# A nanobody against a DUF1257 protein, read one change at a time

The target is a bacterial DUF1257 domain-containing protein, and the site studied here poses a mixed chemical problem. A helix brings acidic and polar side chains. Beside it runs a strand with greasy and aromatic side chains, whose backbone can also form hydrogen bonds. Nearby loops add arginine and proline. A binder has to satisfy charge, grease and backbone together, in a small space.

The binder is a nanobody, a single antibody domain. Its residues are numbered sequentially along the chain shown, not by an antibody scheme. Every structure and every outcome below was computed, not measured, and any of the predicted binding effects may turn out to be mistaken.

Target sequence: MSRIVSIQTELRDAEILQECLEKLDCQVLYQKEGIRMPRARKPVQFLIHASGGTCGFRLTPEGRYEFVTDDMLLSRQQEFLQRLTQQYAYRKILKDAKAAGYHVVQEEVRGDRTIKLVVRKW

Starting nanobody: QVQLVESGGGLVQAGDSLRLSCAASGLTFTDYVMGWFRQAPGREREFVASINSGGGTMYGTDSVKGRFAISRDNAKNTMYLQMNSLKPEDTAVYYCAAIEQTGKLLTPKYWGQGTQVTVSS

Here is the predicted structure of the unmutated complex.
């Protein structure tokens, strides 16, 4: 018997999360005030309709998003969440570098799936 | 000025049908995904169904998909929700939304005032 579970994340910035999610192969419904997710106790701000089922992101009072999903799908969703977290971190670094006056002069995806960035301030 | 006006709500018995309409003005209707949401007393707003300008549909749950049918008439700037086999748990205020689509991201931008649907047992 499956249950809806919540996984704590370090994702905070709604705009960066939106940018990451809009490039997925699944439909994402965003509402700042929250949308009821089926079988979940609390609403989510991002409701994701994937081929394996519905999941979402809920903004906690502490300012971090938690990932809300069916526990039967958890192993597949963990891979998704890892990739999303990497993309979020990458975009967060770019946003912070740009705000500090840097721009990217080199980027590389390495064989261990890490991303190397070289930034420069002019 | 964008305006979305819902109509067709009412009080019905379990098992009855209702058809909701949403008339849109002040926007280019075919630029938007149109959607229905509902909000029951003491609960959060729930996605019911959406339909893109080409007629592609999405439903919030399998229970809704089997009983509700969303449609749109682009010539009349009007969206519809046919609700069949209504149950007391369908009781809610139903809201029309005009939804912006950016890639796979759907963001409701404009909302109607809502129409009440009450299903008694």
């Amino acid at each position: 018997m499956s249950r809806i579970v919540s996984i704590q994340t370090e994702l905070r910035d709604a705009e960066i999360l939106q940018e990451c999610l809009e490039k997925l192969d699944c439909q994402v419904l965003y509402q700042k005030e929250g949308i009821r997710m089926p079988r979940a106790r609390k609403p989510v701000q991002f409701l994701i309709h994937a081929s394996g089922g519905t999941c979402g992101f809920r903004l906690t009072p502490e300012g971090r998003y938690e990932f809300v999903t069916d526990d039967m799908l958890l192993s597949r969703q963990q891979e998704f969440l890892q990739r999303l977290t990497q993309q979020y971190a990458y975009r967060k670094i770019l946003k912070d570098a740009k705000a500090a006056g840097y721009h990217v002069v080199q980027e590389e995806v390495r064989g261990d799936r890490t991303i190397k960035l070289v930034v420069r301030k002019w | 000025q964008v305006q979305l006006v819902e109509s067709g709500g009412g009080l019905v018995q379990a098992g009855d049908s209702l058809r909701l309409s949403c008339a849109a003005s002040g926007l280019t209707f075919t630029d938007y995904v149109m959607g229905w949401f509902r909000q029951a007393p003491g609960r959060e707003r729930e996605f019911v169904a959406s339909i893109n300008s080409g007629g592609g549909t999405m439903y919030g749950t399998d229970s809704v998909k089997g009983r509700f049918a969303i449609s749109r008439d682009n010539a009349k700037n009007t969206m519809y929700l046919q609700m069949n086999s209504l149950k007391p748990e369908d009781t809610a205020v139903y809201y029309c939304a005009a939804i912006e689509q950016t890639g796979k991201l759907l963001t409701p931008k404009y909302w109607g005032q809502g129409t009440q649907v009450t299903v008694s047992s």

In the starting model, two parts of the nanobody met the target. From the framework, Phe37 and Phe47 lay against the target's Leu29, while Glu46 formed a salt bridge with the target's Arg36. From CDR3, the long third loop, Lys104 and Leu106 made backbone hydrogen bonds to the target, and Leu105 nestled among Gln18, Glu22 and Val28. Met58, in CDR2, touched Gln27 and His49.

Each step below made one or two changes to the best design so far, called the reference.

## Step 1: K104F

This change in CDR3 replaced a lysine with phenylalanine. The K104F variant is predicted to show much weaker binding than the reference, which stayed as it was. Lys104 had made backbone hydrogen bonds with the target's Glu22 and Val28, and its side chain had rested on Asp25, Cys26 and Gln27. With Phe104, the model gave no placement that could be trusted, so the new contacts can't be read. One possible reason is that a bulky, rigid ring suited this spot poorly.

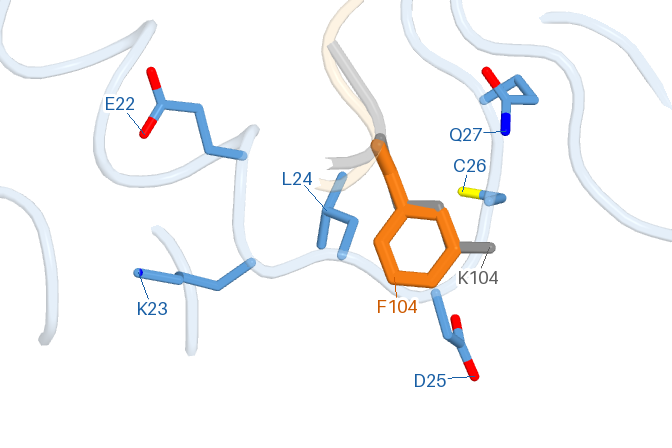
Close-up of K104F, with the old side chain in gray, the new one in orange and target residues including Glu22, Asp25 and Gln27 in blue. Only one of the repeated predictions is pictured each time, with dashes for its possible hydrogen bonds; only those that persist from model to model count as bonds in the text.

## Step 2: K104G

The same CDR3 position was changed from lysine to glycine. Predicted binding to the target after K104G: improved, tentatively. The variant became the new reference. Gly104 kept the backbone hydrogen bonds with the target's Glu22 and Val28 but gave up the lysine's packing against Asp25, Cys26 and Gln27. The backbone seems to have been doing the useful work here, with the long side chain adding little or even getting in the way.

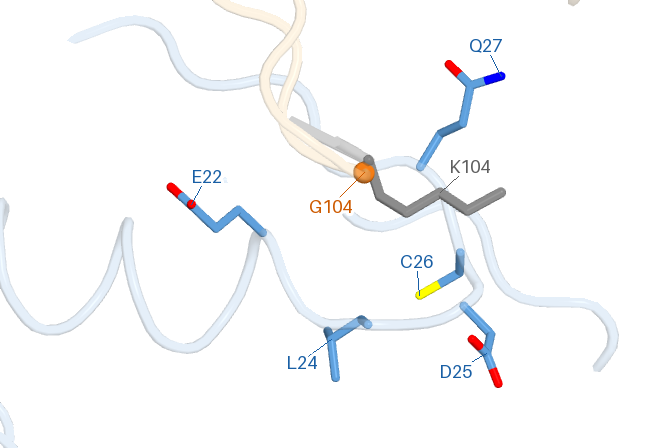
Close-up of K104G, with target residues including Glu22, Asp25, Cys26 and Gln27.

## Step 3: T107F

Further along CDR3, a threonine became phenylalanine. The short version for T107F: likely much worse binding, so the reference was kept. Thr107 had only brushed the target's Tyr30. Phe107 lay against both Tyr30 and Gln18, and elsewhere the binder's Thr61 came to rest on the target's Pro38. On paper that is a richer interface, and the contacts do not explain the predicted loss.

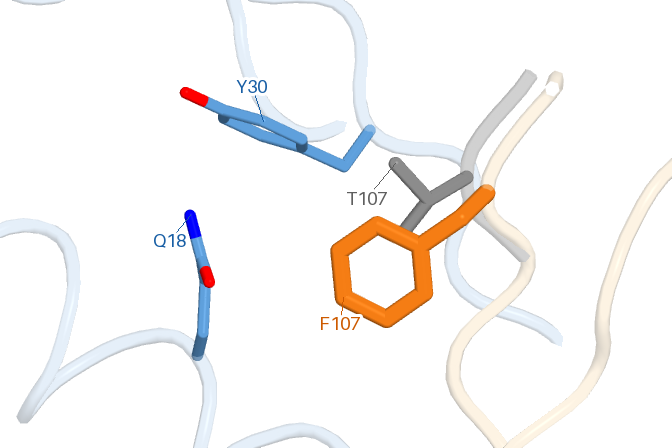
Close-up of T107F, with the target's Gln18 and Tyr30.

## Step 4: G104A/T107I

Two CDR3 positions changed together, glycine to alanine and threonine to isoleucine. For binding to the target, G104A/T107I is predicted to be beneficial, and the pair was carried forward as the new reference. Ala104 kept the backbone hydrogen bonds with Glu22 and Val28, and its small side chain now touched Glu22 and Leu24. Ile107 settled against Tyr30, where Thr107 had made only slight contact, and the binder's Pro108 gained contact with Gln31. Added greasy surface may have helped, but the two changes came as a pair and their shares can't be separated.

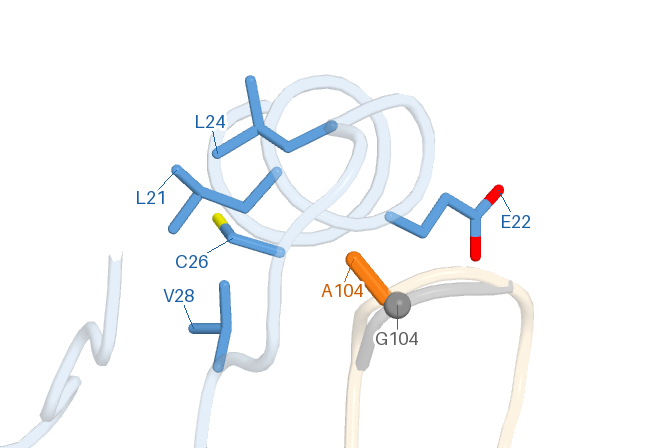
Close-up of the G104A part of G104A/T107I, with target residues including Glu22, Leu24 and Val28.

## Step 5: A104K/P108Q

This pair put lysine back at position 104 and turned the nearby CDR3 proline into glutamine. The A104K/P108Q variant is expected to show far weaker binding than the reference, which remained in place. Ala104 had contributed backbone hydrogen bonds to Glu22 and Val28 and packing on Glu22 and Leu24, while Pro108 had rested on Gln31. In the variant, neither new residue could be placed reliably. The starting design had modelled well with Lys104, so lysine alone need not be to blame, and the pair leaves the cause open.

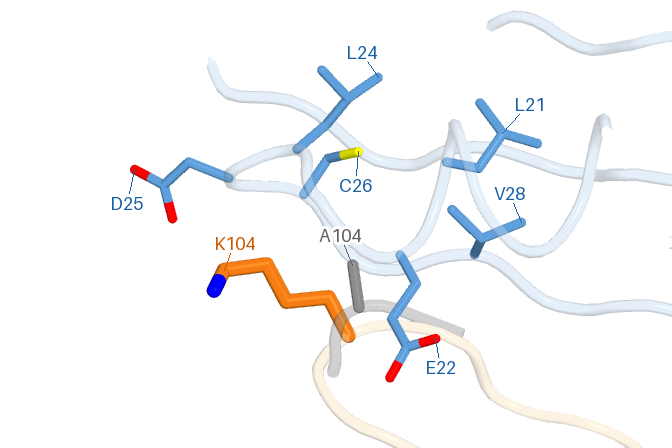
Close-up of the A104K part of A104K/P108Q, with target residues including Glu22, Leu24 and Asp25.

## Step 6: L106I

Here one greasy CDR3 residue replaced another of the same size. Predicted binding to the target after L106I: greatly reduced, tentatively. The reference did not change. Leu106 had packed on the target's Gln27 and Leu29 and made backbone hydrogen bonds with Val28 and Tyr30, and the model could not position Ile106 with any confidence. Since size and greasiness barely differ, shape is the likelier issue: isoleucine branches closer to the backbone than leucine does.

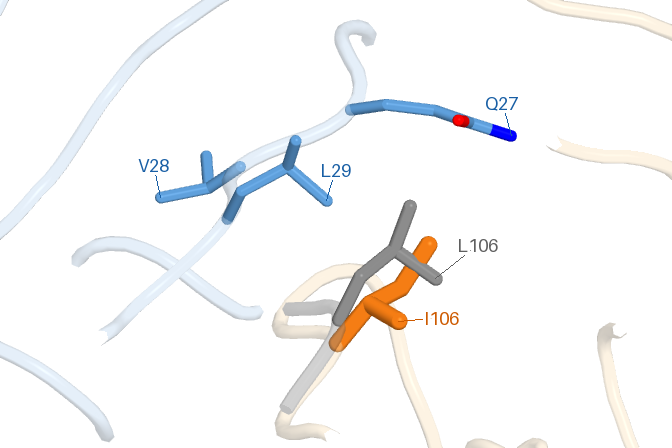
Close-up of L106I, with the target's Gln27, Val28 and Leu29.

## Step 7: G103Y

A CDR3 glycine became tyrosine, going from no side chain to a large aromatic one. The short version for G103Y: likely much worse binding, and the reference held. Gly103 had made only marginal contact with the target's Glu22. The model offered no dependable position for Tyr103. There may simply have been too little room for a big ring so close to the helix.

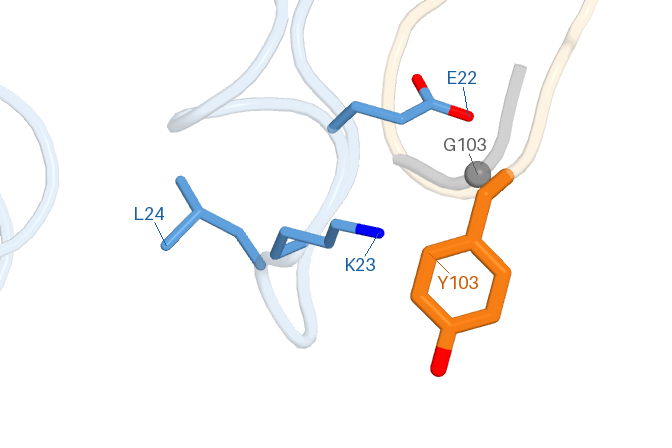
Close-up of G103Y, with the target's Glu22, Lys23 and Leu24.

## Step 8: T102R

Near the start of the CDR3 contact region, threonine was changed to arginine. For binding to the target, T102R is predicted to be beneficial, and it became part of the reference. Thr102 had packed on the target's Glu22. Arg102 instead formed a salt bridge with Glu22 and a hydrogen bond to Gln18, while Pro108 lost its packing on Gln31. The natural inference is that a positive charge suited this acidic stretch of helix, and outweighed the contact lost elsewhere.

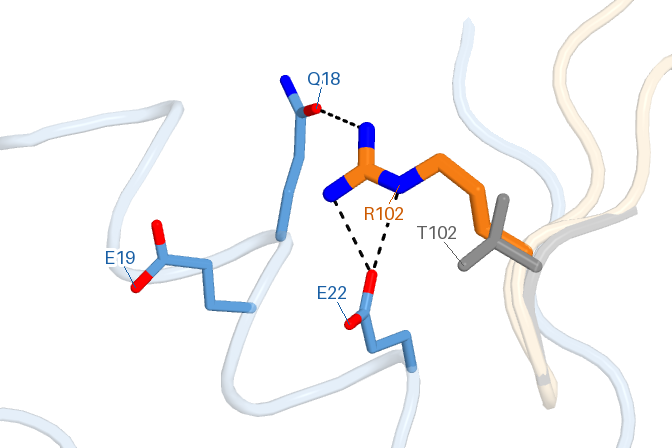
Close-up of T102R, with the target's Gln18, Glu19 and Glu22.

## Step 9: L106P

Position 106 changed again, this time from leucine to proline. The L106P variant is predicted to bind much more weakly than the reference, which was retained. Leu106 had combined packing on Gln27 and Leu29 with backbone hydrogen bonds to Val28 and Tyr30. Pro106 had no trustworthy modelled placement. Proline within a chain lacks the backbone N–H that other residues have, which probably made it a poor fit where the backbone itself bonds to the target.

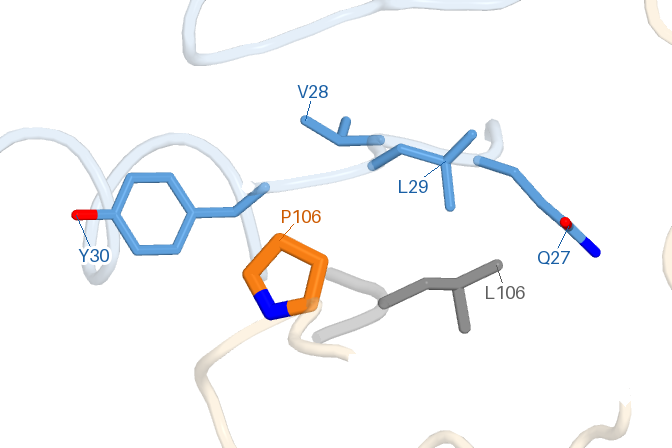
Close-up of L106P, with the variant laid onto the earlier design's pose and the target's Gln27, Val28, Leu29 and Tyr30 shown.

## Step 10: A104M/L105T

Two neighboring CDR3 residues changed, alanine to methionine and leucine to threonine. Predicted binding to the target after A104M/L105T: greatly reduced, tentatively. The reference stood. Met104 reached Asp25, Cys26 and Gln27 and kept the backbone hydrogen bond with Val28, but lost the one with Glu22. Thr105 still touched Gln18, Glu22 and Val28, yet no longer packed on Phe46 as Leu105 had, and Leu106 lost its contact with Gln27. Fewer backbone bonds and less greasy contact both fit the prediction, but this pair can't say which change mattered more.

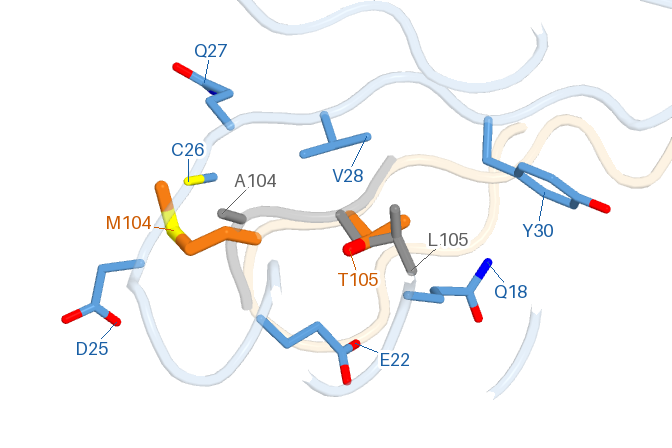
Close-up of A104M/L105T, with target residues including Gln18, Glu22, Cys26 and Val28.

## Step 11: R102A

The arginine at position 102 was cut back to alanine. The short version for R102A: likely worse binding, so Arg102 stayed. The arginine had held a salt bridge with the target's Glu22 and a hydrogen bond to Gln18, whereas Ala102 merely packed on Glu22. The loss of charge and polar reach plausibly accounts for the predicted drop.

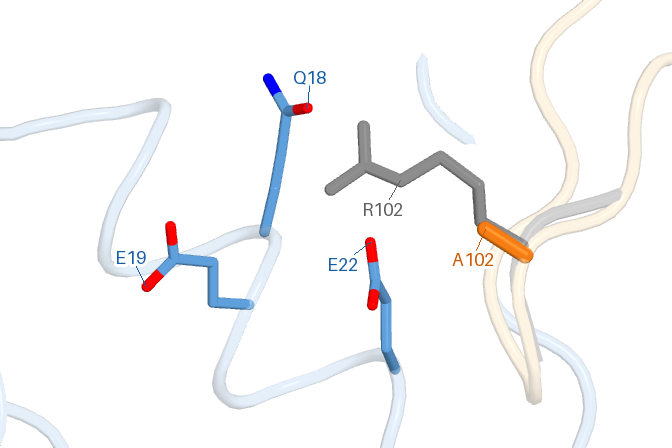
Close-up of R102A, with the target's Gln18, Glu19 and Glu22.

## Step 12: P108D

In CDR3, proline was changed to aspartate. For binding to the target, P108D is predicted to be strongly detrimental, and the reference was left alone. Pro108 had made only light contact with the target's Tyr30 and Gln31, and Asp108 could not be placed with confidence. So little direct contact does not explain so large a predicted loss. Proline's stiffness may have helped hold the loop in shape, though that is a guess.

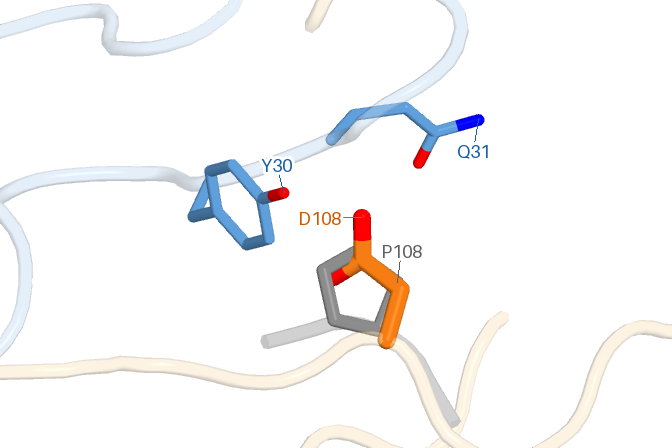
Close-up of P108D, with the variant laid onto the earlier design's pose and the target's Tyr30 and Gln31 shown.

## Step 13: M58V

This change moved to CDR2, trading methionine for the smaller valine. The M58V variant is predicted to bind about as well as the reference, which was kept. Both Met58 and Val58 packed on the target's Gln27 and His49. Either greasy side chain seems able to fill this role.

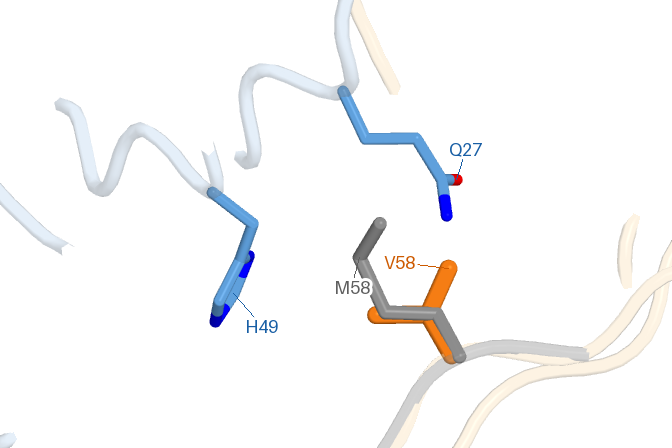
Close-up of M58V, with the target's Gln27 and His49.

## Step 14: R102G

Position 102 went from arginine to glycine. Predicted binding to the target after R102G: greatly reduced, tentatively. The reference was unchanged. The salt bridge with Glu22 and the hydrogen bond to Gln18 both disappeared, leaving Gly102 just grazing Glu22. Having no side chain, glycine could not replace those contacts, which probably explains much of the predicted loss.

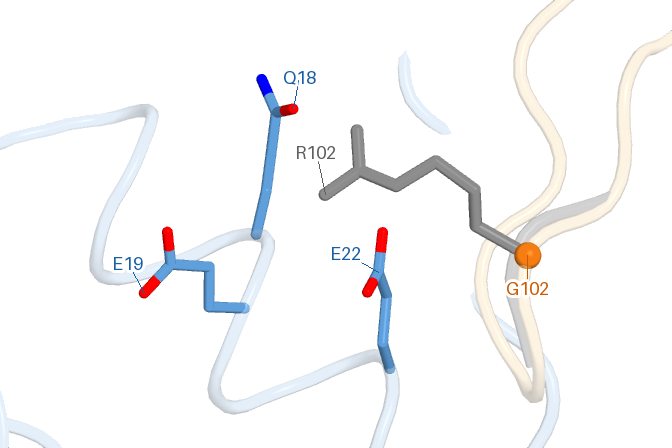
Close-up of R102G, with the target's Gln18, Glu19 and Glu22.

## Step 15: L105T

Leucine at position 105 became threonine, this time on its own. The short version for L105T: likely much worse binding, and Leu105 was kept. It had packed on the target's Gln18, Glu22, Val28 and Phe46, while Thr105 had no reliable modelled position. Threonine is smaller and more polar, so it probably filled this partly greasy pocket less well. The result also suggests that L105T could account for much of the predicted loss in step 10, though the effect of A104M alone remains unknown.

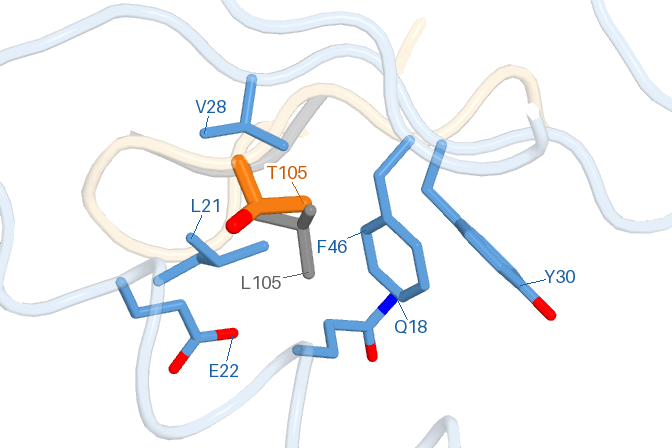
Close-up of L105T, with target residues including Gln18, Glu22, Val28 and Phe46.

## The final design

The best design was the reference set at step 8. It differs from the starting nanobody by T102R, K104A and T107I, and is predicted to bind far better than that start.

Final nanobody: QVQLVESGGGLVQAGDSLRLSCAASGLTFTDYVMGWFRQAPGREREFVASINSGGGTMYGTDSVKGRFAISRDNAKNTMYLQMNSLKPEDTAVYYCAAIEQRGALLIPKYWGQGTQVTVSS

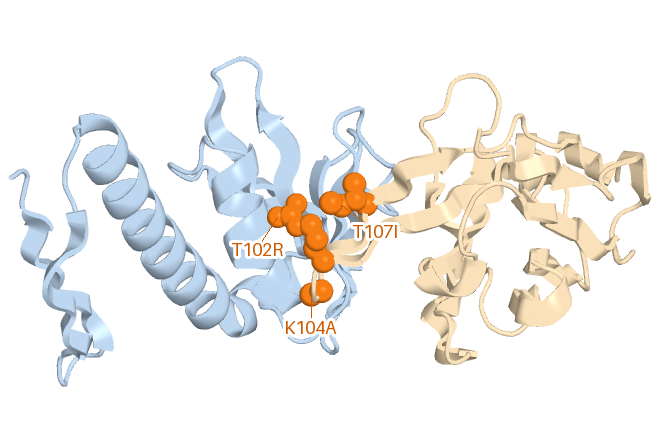
The whole final complex, with the target in pale blue, the binder in pale orange and the side chains that differ from the start as orange spheres.

## What this target seems to want from a binder

The predictions favor a CDR3 that lies close along the target's Val28 to Tyr30 strand, bonding through its backbone while some of its side chains reach toward the helix.

At binder position 102, they favor arginine, which can pair with the target's Glu22 and Gln18; threonine, alanine and glycine were all predicted to be inferior. Position 103 seems best left as glycine, judging by the one bulky replacement tried. Position 104 appears to want something small. Glycine was predicted to beat lysine, and alanine did better still, though it arrived together with T107I. Phenylalanine was predicted to do poorly there.

Leucine is favored at 105, where it meets both helix and strand, and at 106, where even the closely related isoleucine was predicted to be far worse. At 107, isoleucine against Tyr30 looks promising but was never tested alone, and phenylalanine was predicted to be costly. Proline at 108 is worth keeping: aspartate was also predicted to be costly, while glutamine was tried only alongside another change. Position 58 looks more forgiving, accepting methionine or valine.

The framework contacts, including Phe37 and Phe47 near Leu29 and Glu46 with Arg36, appeared in both the starting and final models but were never varied, so their importance remains an open question. Above all, the predictions warn against adding bulk to CDR3 just to gain contacts: T107F touched more of the target and was still predicted to bind much worse.